# Mutating a minibinder against Nesoprosopis isochorismatase domain-containing protein 2-like

The target was isochorismatase domain-containing protein 2-like from Nesoprosopis, possibly a single domain of it.

Target sequence: MIMNAARALLKQGRSALLLCDMQERNARVTYDFQRIIQNSAKLITALKMLEVPMIVAEQTPEILGKTVSELDISSAKGPFTKTHCSMYIPPVLKELSVICSGEKPDAIILIGMETHVCVELTAIDLRINEYEVHVVADCTTSYTQELKMYSLERMRGIGCHITTVENVLFKLLRDSTHKEFKNILHLTRH

Starting minibinder: SIEKAIESIDELAEKFPFDAYSAAKIIAMEVEESESISAEERKKYKKMLQKLLDKIVKIIEKRRQ

Here is the predicted structure of the unmutated complex.
């Protein structure tokens, strides 16, 4: 079967960021959470510069707390409250249907926690509904590295693109002529 | 009962903190969705779960350092 390489592309105006459950009382349980939060903040800042819209979900926030304050969600749709693991819920679906200039996106950039639970279940729902899904591995985590690693393998197996912050940003930028190229390059430097 | 479930999780937290964490999250979902508990009971259980989760998080953070 010939893979359509075009499905791996990310285009401005056709992509949306989904942030799943990166909350005060669950983030600190996870493996390497400080680095994951830092990477996620960097990605959110860069995608805002690239005008990629963001939708945020929170699991039972009265109990688990709000999205961690390191992440600027001020321009997001939501946060939408849920009691399901998957964030593919009616209010999120409503936003998705129109979030790209009145149309649904071609591709979803997916980050959050936990990789092997709510992120994976969201990815499954998105793939069932024929979205291209880009799981940003350095912006998702589980409470062990092993659980995260096996989950990423399963998500690759259902057609998700397993990627990183840098790869996502350069796919959207395409080349050095993009007006935000220098600003984003400075964000991604070590 | 929800109260007994919370107490059982609390007893396990020191020995099995990741299992306690996962169970506490499940109970939190049940407390939000339940139609069989009063508003006063729901408020009580939310406070108990907040304290339990704070405890479990501290245990996990300590073990990872």

All structures and binding effects described here were predicted by computation, and none was measured in a laboratory.

## Step 1: R64K

Carrying R64K, the binder was predicted to bind worse than the starting design. R64, on the binder's third helix, had hydrogen-bonded to the backbone of target V29 and Y143. The lysine variant could not be placed reliably. Lysine keeps the charge, so what went missing was probably arginine's broad guanidinium group, which can bridge separate backbone carbonyls.

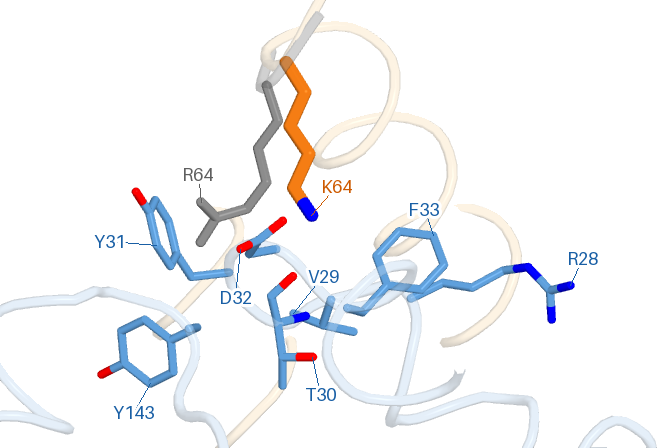
R64K laid onto the earlier design's pose near target V29 and Y143, with the old side chain gray, the new one orange and target residues blue. These views use one predicted model apiece and draw its polar contacts as dashes; the text counts only contacts that most of the models share.

## Step 2: E32R

Computationally, the binder carrying E32R compared unfavorably with the working design, still the starting sequence. E32, on binder helix 2, had rested against target T60 and T83, close to the like charge of target E62. Reversing the charge might have relieved that repulsion, but no dependable pose emerged. Perhaps arginine was too bulky or too polar for the spot.

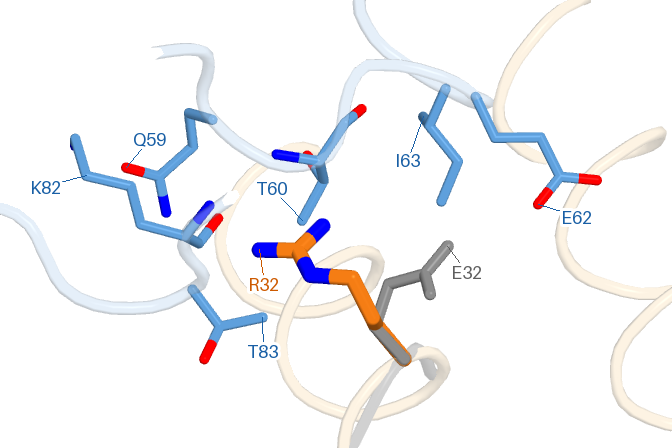
E32R laid onto the earlier design's pose near target T60, E62 and T83.

## Step 3: Q50N

In this model, Q50N appeared to leave the binder worse at binding. From binder helix 3, Q50 had lain against target R25 while hydrogen-bonding to the backbone of target E62. The variant's pose was uncertain, but asparagine carries the same amide on a shorter stem and may have been unable to span that gap.

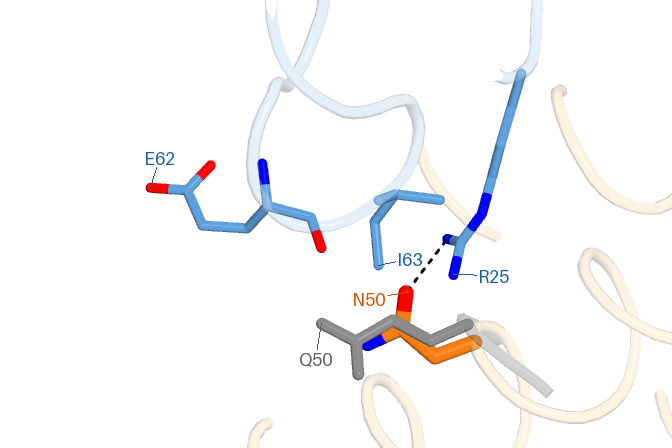
Q50N beside target R25, E62 and I63.

## Step 4: E33P and D54E

The predicted verdict on E33P with D54E was detrimental. Binder E33 had packed against and hydrogen-bonded to target T83, and binder D54 had formed a salt bridge with target R25. No trustworthy pose resulted. Proline could have distorted helix 2, or the longer acid could have misaligned the salt bridge; the pair did not separate these possibilities.

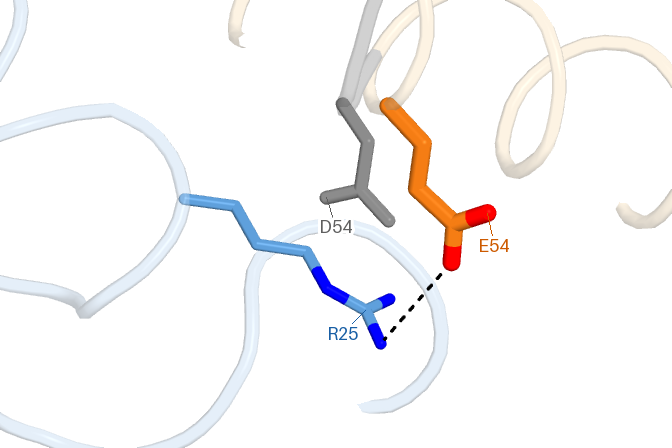
D54E beside target R25.

## Step 5: E32M

The E32M variant was predicted to bind far better and became the working design. Where glutamate had touched target T60 and T83, methionine packed against T60 and I63. Binder M29 also settled onto target Q59 and T83, and binder L53 onto target R25.

The charge conflict with target E62 was gone, but arginine would have removed that too. The likelier explanation was that a flexible, uncharged side chain suited the nonpolar surface around target I63 and let its neighbors seat more closely.

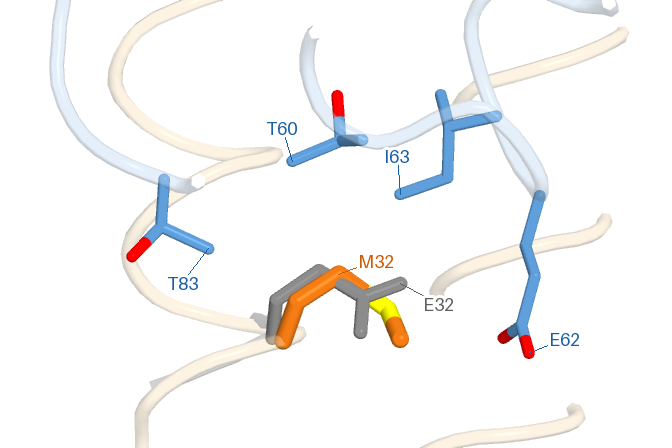
E32M among target T60, E62, I63 and T83.

## Step 6: R64Q

For R64Q, predicted binding was lower. In the working design, binder R64 hydrogen-bonded to the backbone of target R28, V29 and T30, where a helix gives way to a loop. Glutamine only grazed these residues and F33, and binder L53 lost contact with target R25. Together with the lysine result, this suggested a need for arginine's combination of reach and hydrogen-bond donors.

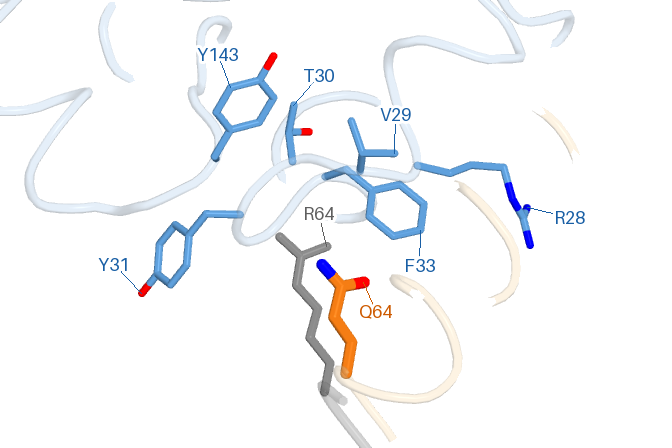
R64Q near target R28, V29, T30 and F33.

## Step 7: Y21S

Carrying Y21S, the binder was expected to bind worse than the working design. The tyrosine, on binder helix 2, had covered target V29 and Y143, whereas serine merely brushed V29. Binder K25 picked up a contact with target N26, apparently too little to replace the surface buried by an aromatic ring.

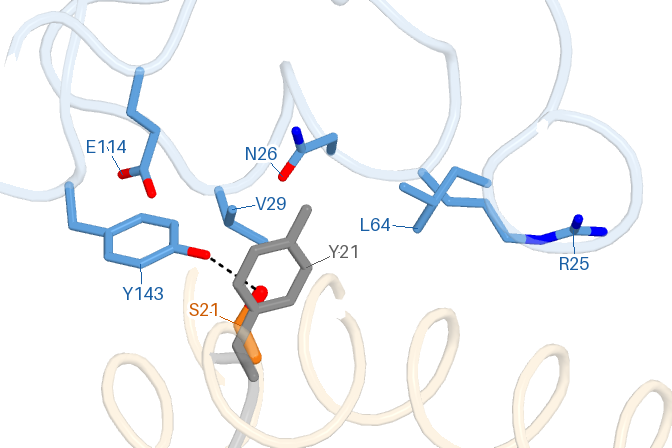
Y21S near target N26, V29 and Y143.

## Step 8: K46F and V57W

Computationally, the binder carrying K46F and V57W bound far less favorably than the working design. On binder helix 3, K46 had paired with target E62 and leaned on I63, while V57 had packed against target R28. The variant had no reliable pose. Phenylalanine cannot make the salt bridge and tryptophan may have crowded valine's place, so either could have contributed.

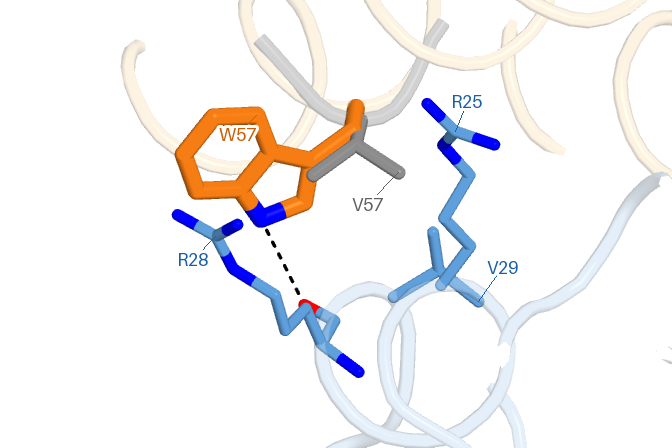
V57W near target R25, R28 and V29.

## Step 9: A28V and E33N

In this model, A28V with E33N left the binder much worse at binding. Binder V28 added target T60 to alanine's contact with I63, and binder N33 kept the hydrogen bond to target T83 but not the packing. Binder M32 and E61 gained contacts with target T83 and R28, respectively, yet binder M29 came away from target Q59 and T83, and binder K25 from target L64.

A branched valine may have wedged helix 2 out of position, although the asparagine could also have been responsible.

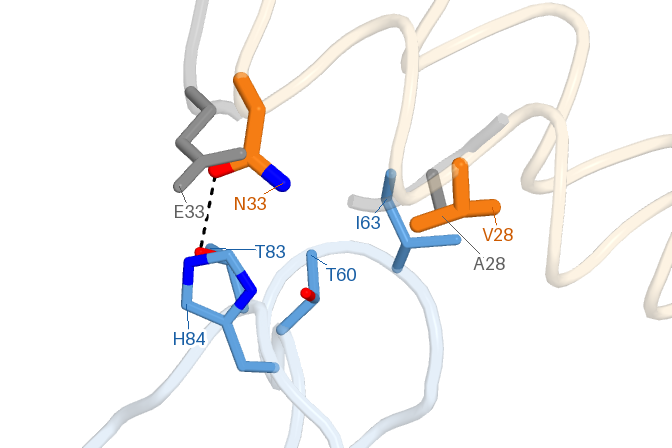
A28V and E33N near target T60, I63, T83 and H84.

## Step 10: E61Y

The E61Y variant was judged detrimental to predicted binding. Binder E61, late in helix 3, gave up its salt bridge with target R28, and the tyrosine lay against target F33 instead. Binder R64 also lost its hydrogen bond to the R28 backbone, and binder M29 its contact with target Q59. The aromatic contact seemed a poor exchange for the polar ones around R28.

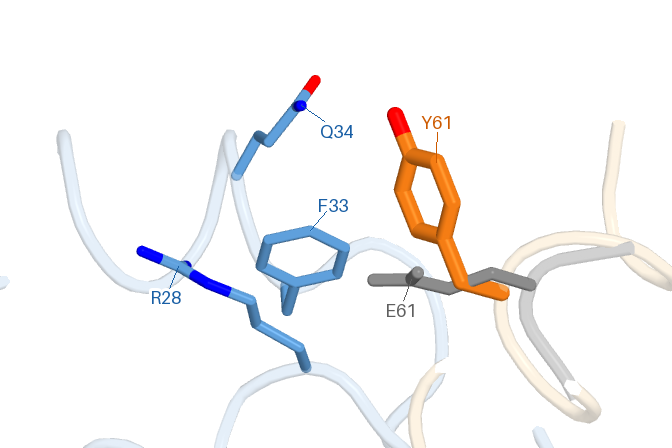
E61Y near target R28 and F33.

## Step 11: K25V

The K25V variant was predicted to bind the target worse. Binder K25 had done two jobs from helix 2, packing against target L64 and forming a salt bridge with target E114. Valine preserved only the packing, which pointed to the charge pair as the valuable part.

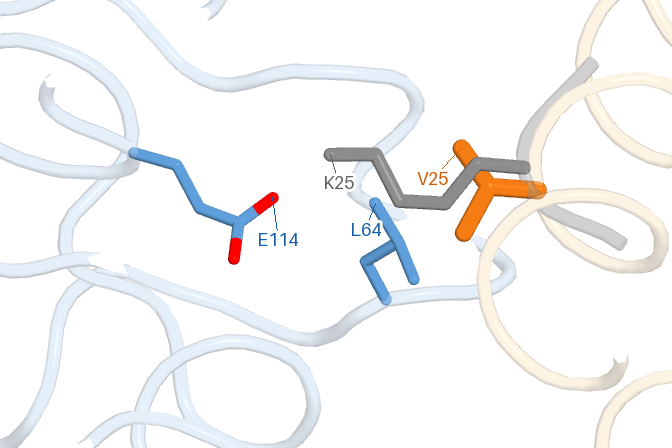
K25V beside target L64 and E114.

## Step 12: K46F and D54M

For K46F with D54M, computed binding was far lower. These mutations removed the charges pairing binder K46 with target E62 and binder D54 with target R25, and the complex could not be modelled with confidence. Losing those anchors on helix 3 was a plausible cause. Both variants containing K46F had fared very poorly, but it was never tested alone.

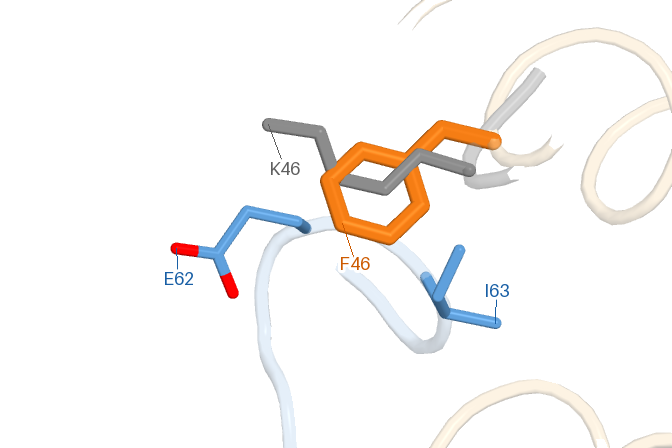
K46F beside target E62 and I63.

## Step 13: I26M and E33S

Carrying I26M and E33S, the binder was predicted to bind far better, and both mutations entered the working design. Binder position 26 had no persistent target contact before or after. Binder S33 still packed against target T83 but lacked glutamate's hydrogen bond.

The gains lay earlier in helix 2, where binder Y21 and K25 hydrogen-bonded to target N26 and binder S22 met target Y143. The helix may have settled differently, but the contacts did not reveal which mutation was responsible.

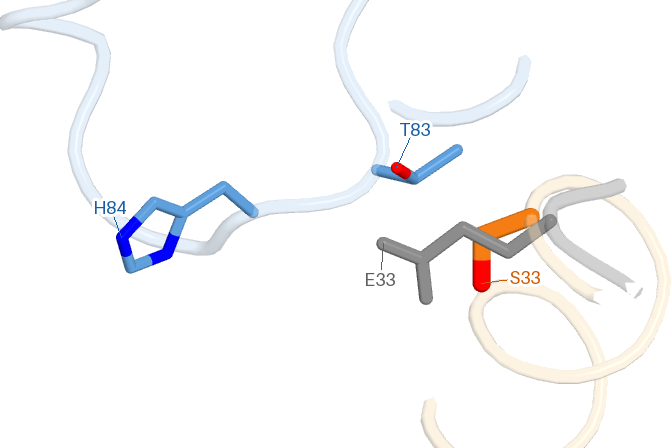
E33S near target T83 and H84.

## Step 14: L53F

Computationally, the binder carrying L53F compared unfavorably with the new working design. On binder helix 3, leucine had packed against target R25, whereas phenylalanine lay against target I63 and L64. Binder Y21 gained packing with target N26 but lost its packing with R25 and its hydrogen bonds to the backbone of both. The larger ring probably disturbed the neighboring tyrosine's fit.

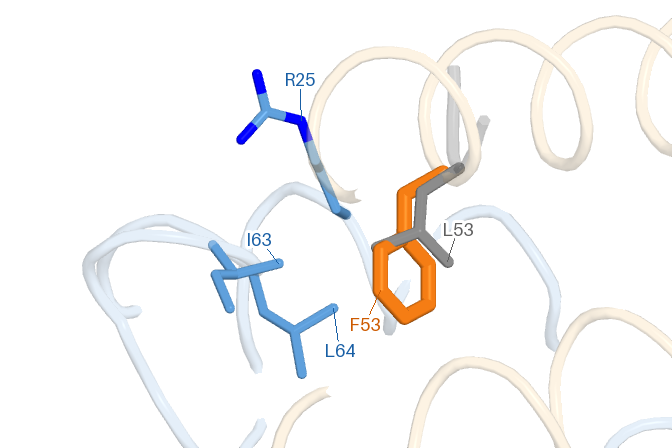
L53F among target R25, I63 and L64.

## Step 15: Q50R and E61W

In this model, Q50R with E61W appeared to weaken binding. Binder R50 kept the hydrogen bond to the target E62 backbone but pressed against the like-charged target R25. Binder W61 replaced the salt bridge to target R28 with a backbone hydrogen bond and packing on R28 and F33.

Binder M32 gained contact with target E62, but binder Y21 loosened from target R25 and N26, and binder S22 left target Y143. Repulsion and the lost salt bridge were both credible causes.

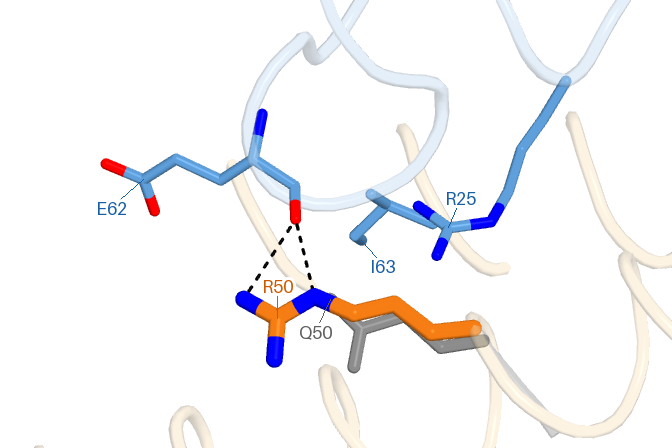
Q50R near target R25, E62 and I63.

## Step 16: K25R and E61Y

The predicted verdict on K25R with E61Y was strongly detrimental. The new binder arginine retained the salt bridge to target E114 and hydrogen-bonded to target Q59, but gave up lysine's contacts with target N26 and L64. Binder Y61 forfeited the target R28 salt bridge and found no lasting partner. Binder Y21 shifted much as it had with L53F, losing its backbone hydrogen bonds.

E61Y had already been unfavorable alone on an earlier design, so the arginine's share remained uncertain.

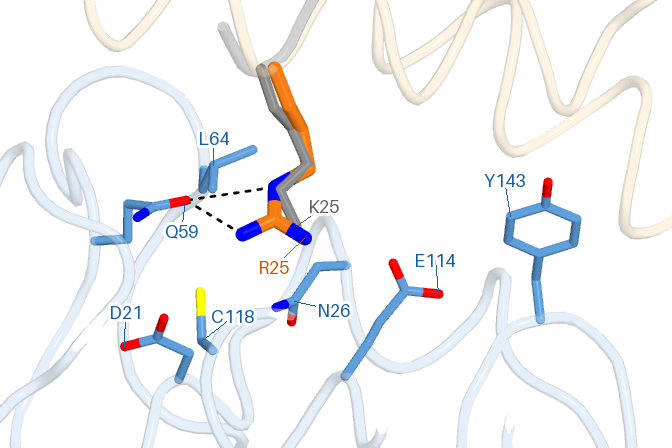
K25R among target N26, Q59, L64 and E114.

## Step 17: Q50H

The Q50H variant was predicted to bind better and became the working design. Histidine kept glutamine's hydrogen bond to the target E62 backbone, added hydrogen bonds to target R25 through both side chain and backbone, and packed against target I63. Binder S22 now hydrogen-bonded to target Y143 in place of packing, and binder M32 touched target E62, though binder M29 lost a contact with target C85.

A mostly neutral polar ring seemed to offer the reach that asparagine lacked without arginine's positive charge.

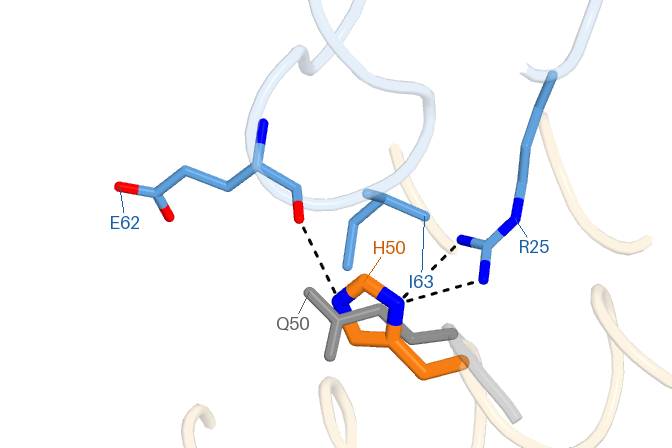
Q50H among target R25, E62 and I63.

## The final design

The best design carried I26M, E32M, E33S and Q50H. It was predicted to bind far better than the start, with a confidently modelled interface.

Final sequence: SIEKAIESIDELAEKFPFDAYSAAKMIAMEVMSSESISAEERKKYKKMLHKLLDKIVKIIEKRRQ

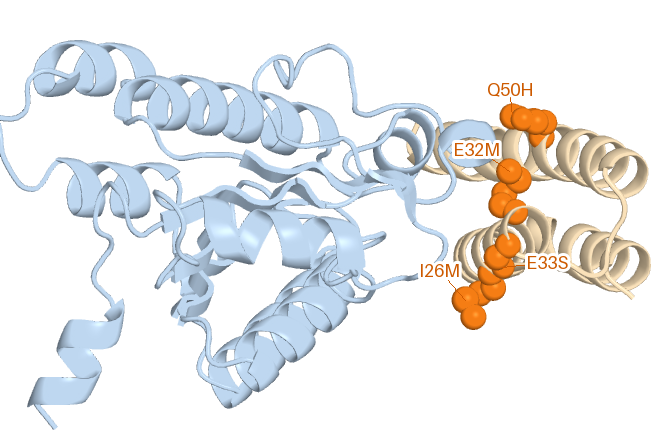
The whole final complex, with the target pale blue, the binder pale orange and side chains that differ from the start as orange spheres.

## What this target wants from a binder

On binder helix 2, the predictions favored a large aromatic side chain like Y21 over target V29 and Y143, and lysine at 25 to reach target E114 and N26. Position 32 did best with flexible, uncharged methionine against target T60 and I63, beside binder A28 and M29. Serine at 33 and methionine at 26 were supported only as a pair.

On binder helix 3, they favored histidine at 50 between target R25 and E62, leucine at 53, glutamate at 61 for target R28, and arginine at 64 for the target backbone from R28 to T30. The salt bridges from binder K46 to target E62 and binder D54 to target R25 also looked worth keeping, though neither was tested in isolation.

The models argued against either charge tried at binder position 32, against shortening the side chains at 21, 50 or 64, and against enlarging L53. Every variant that traded a salt bridge for a hydrophobic side chain was predicted to bind worse.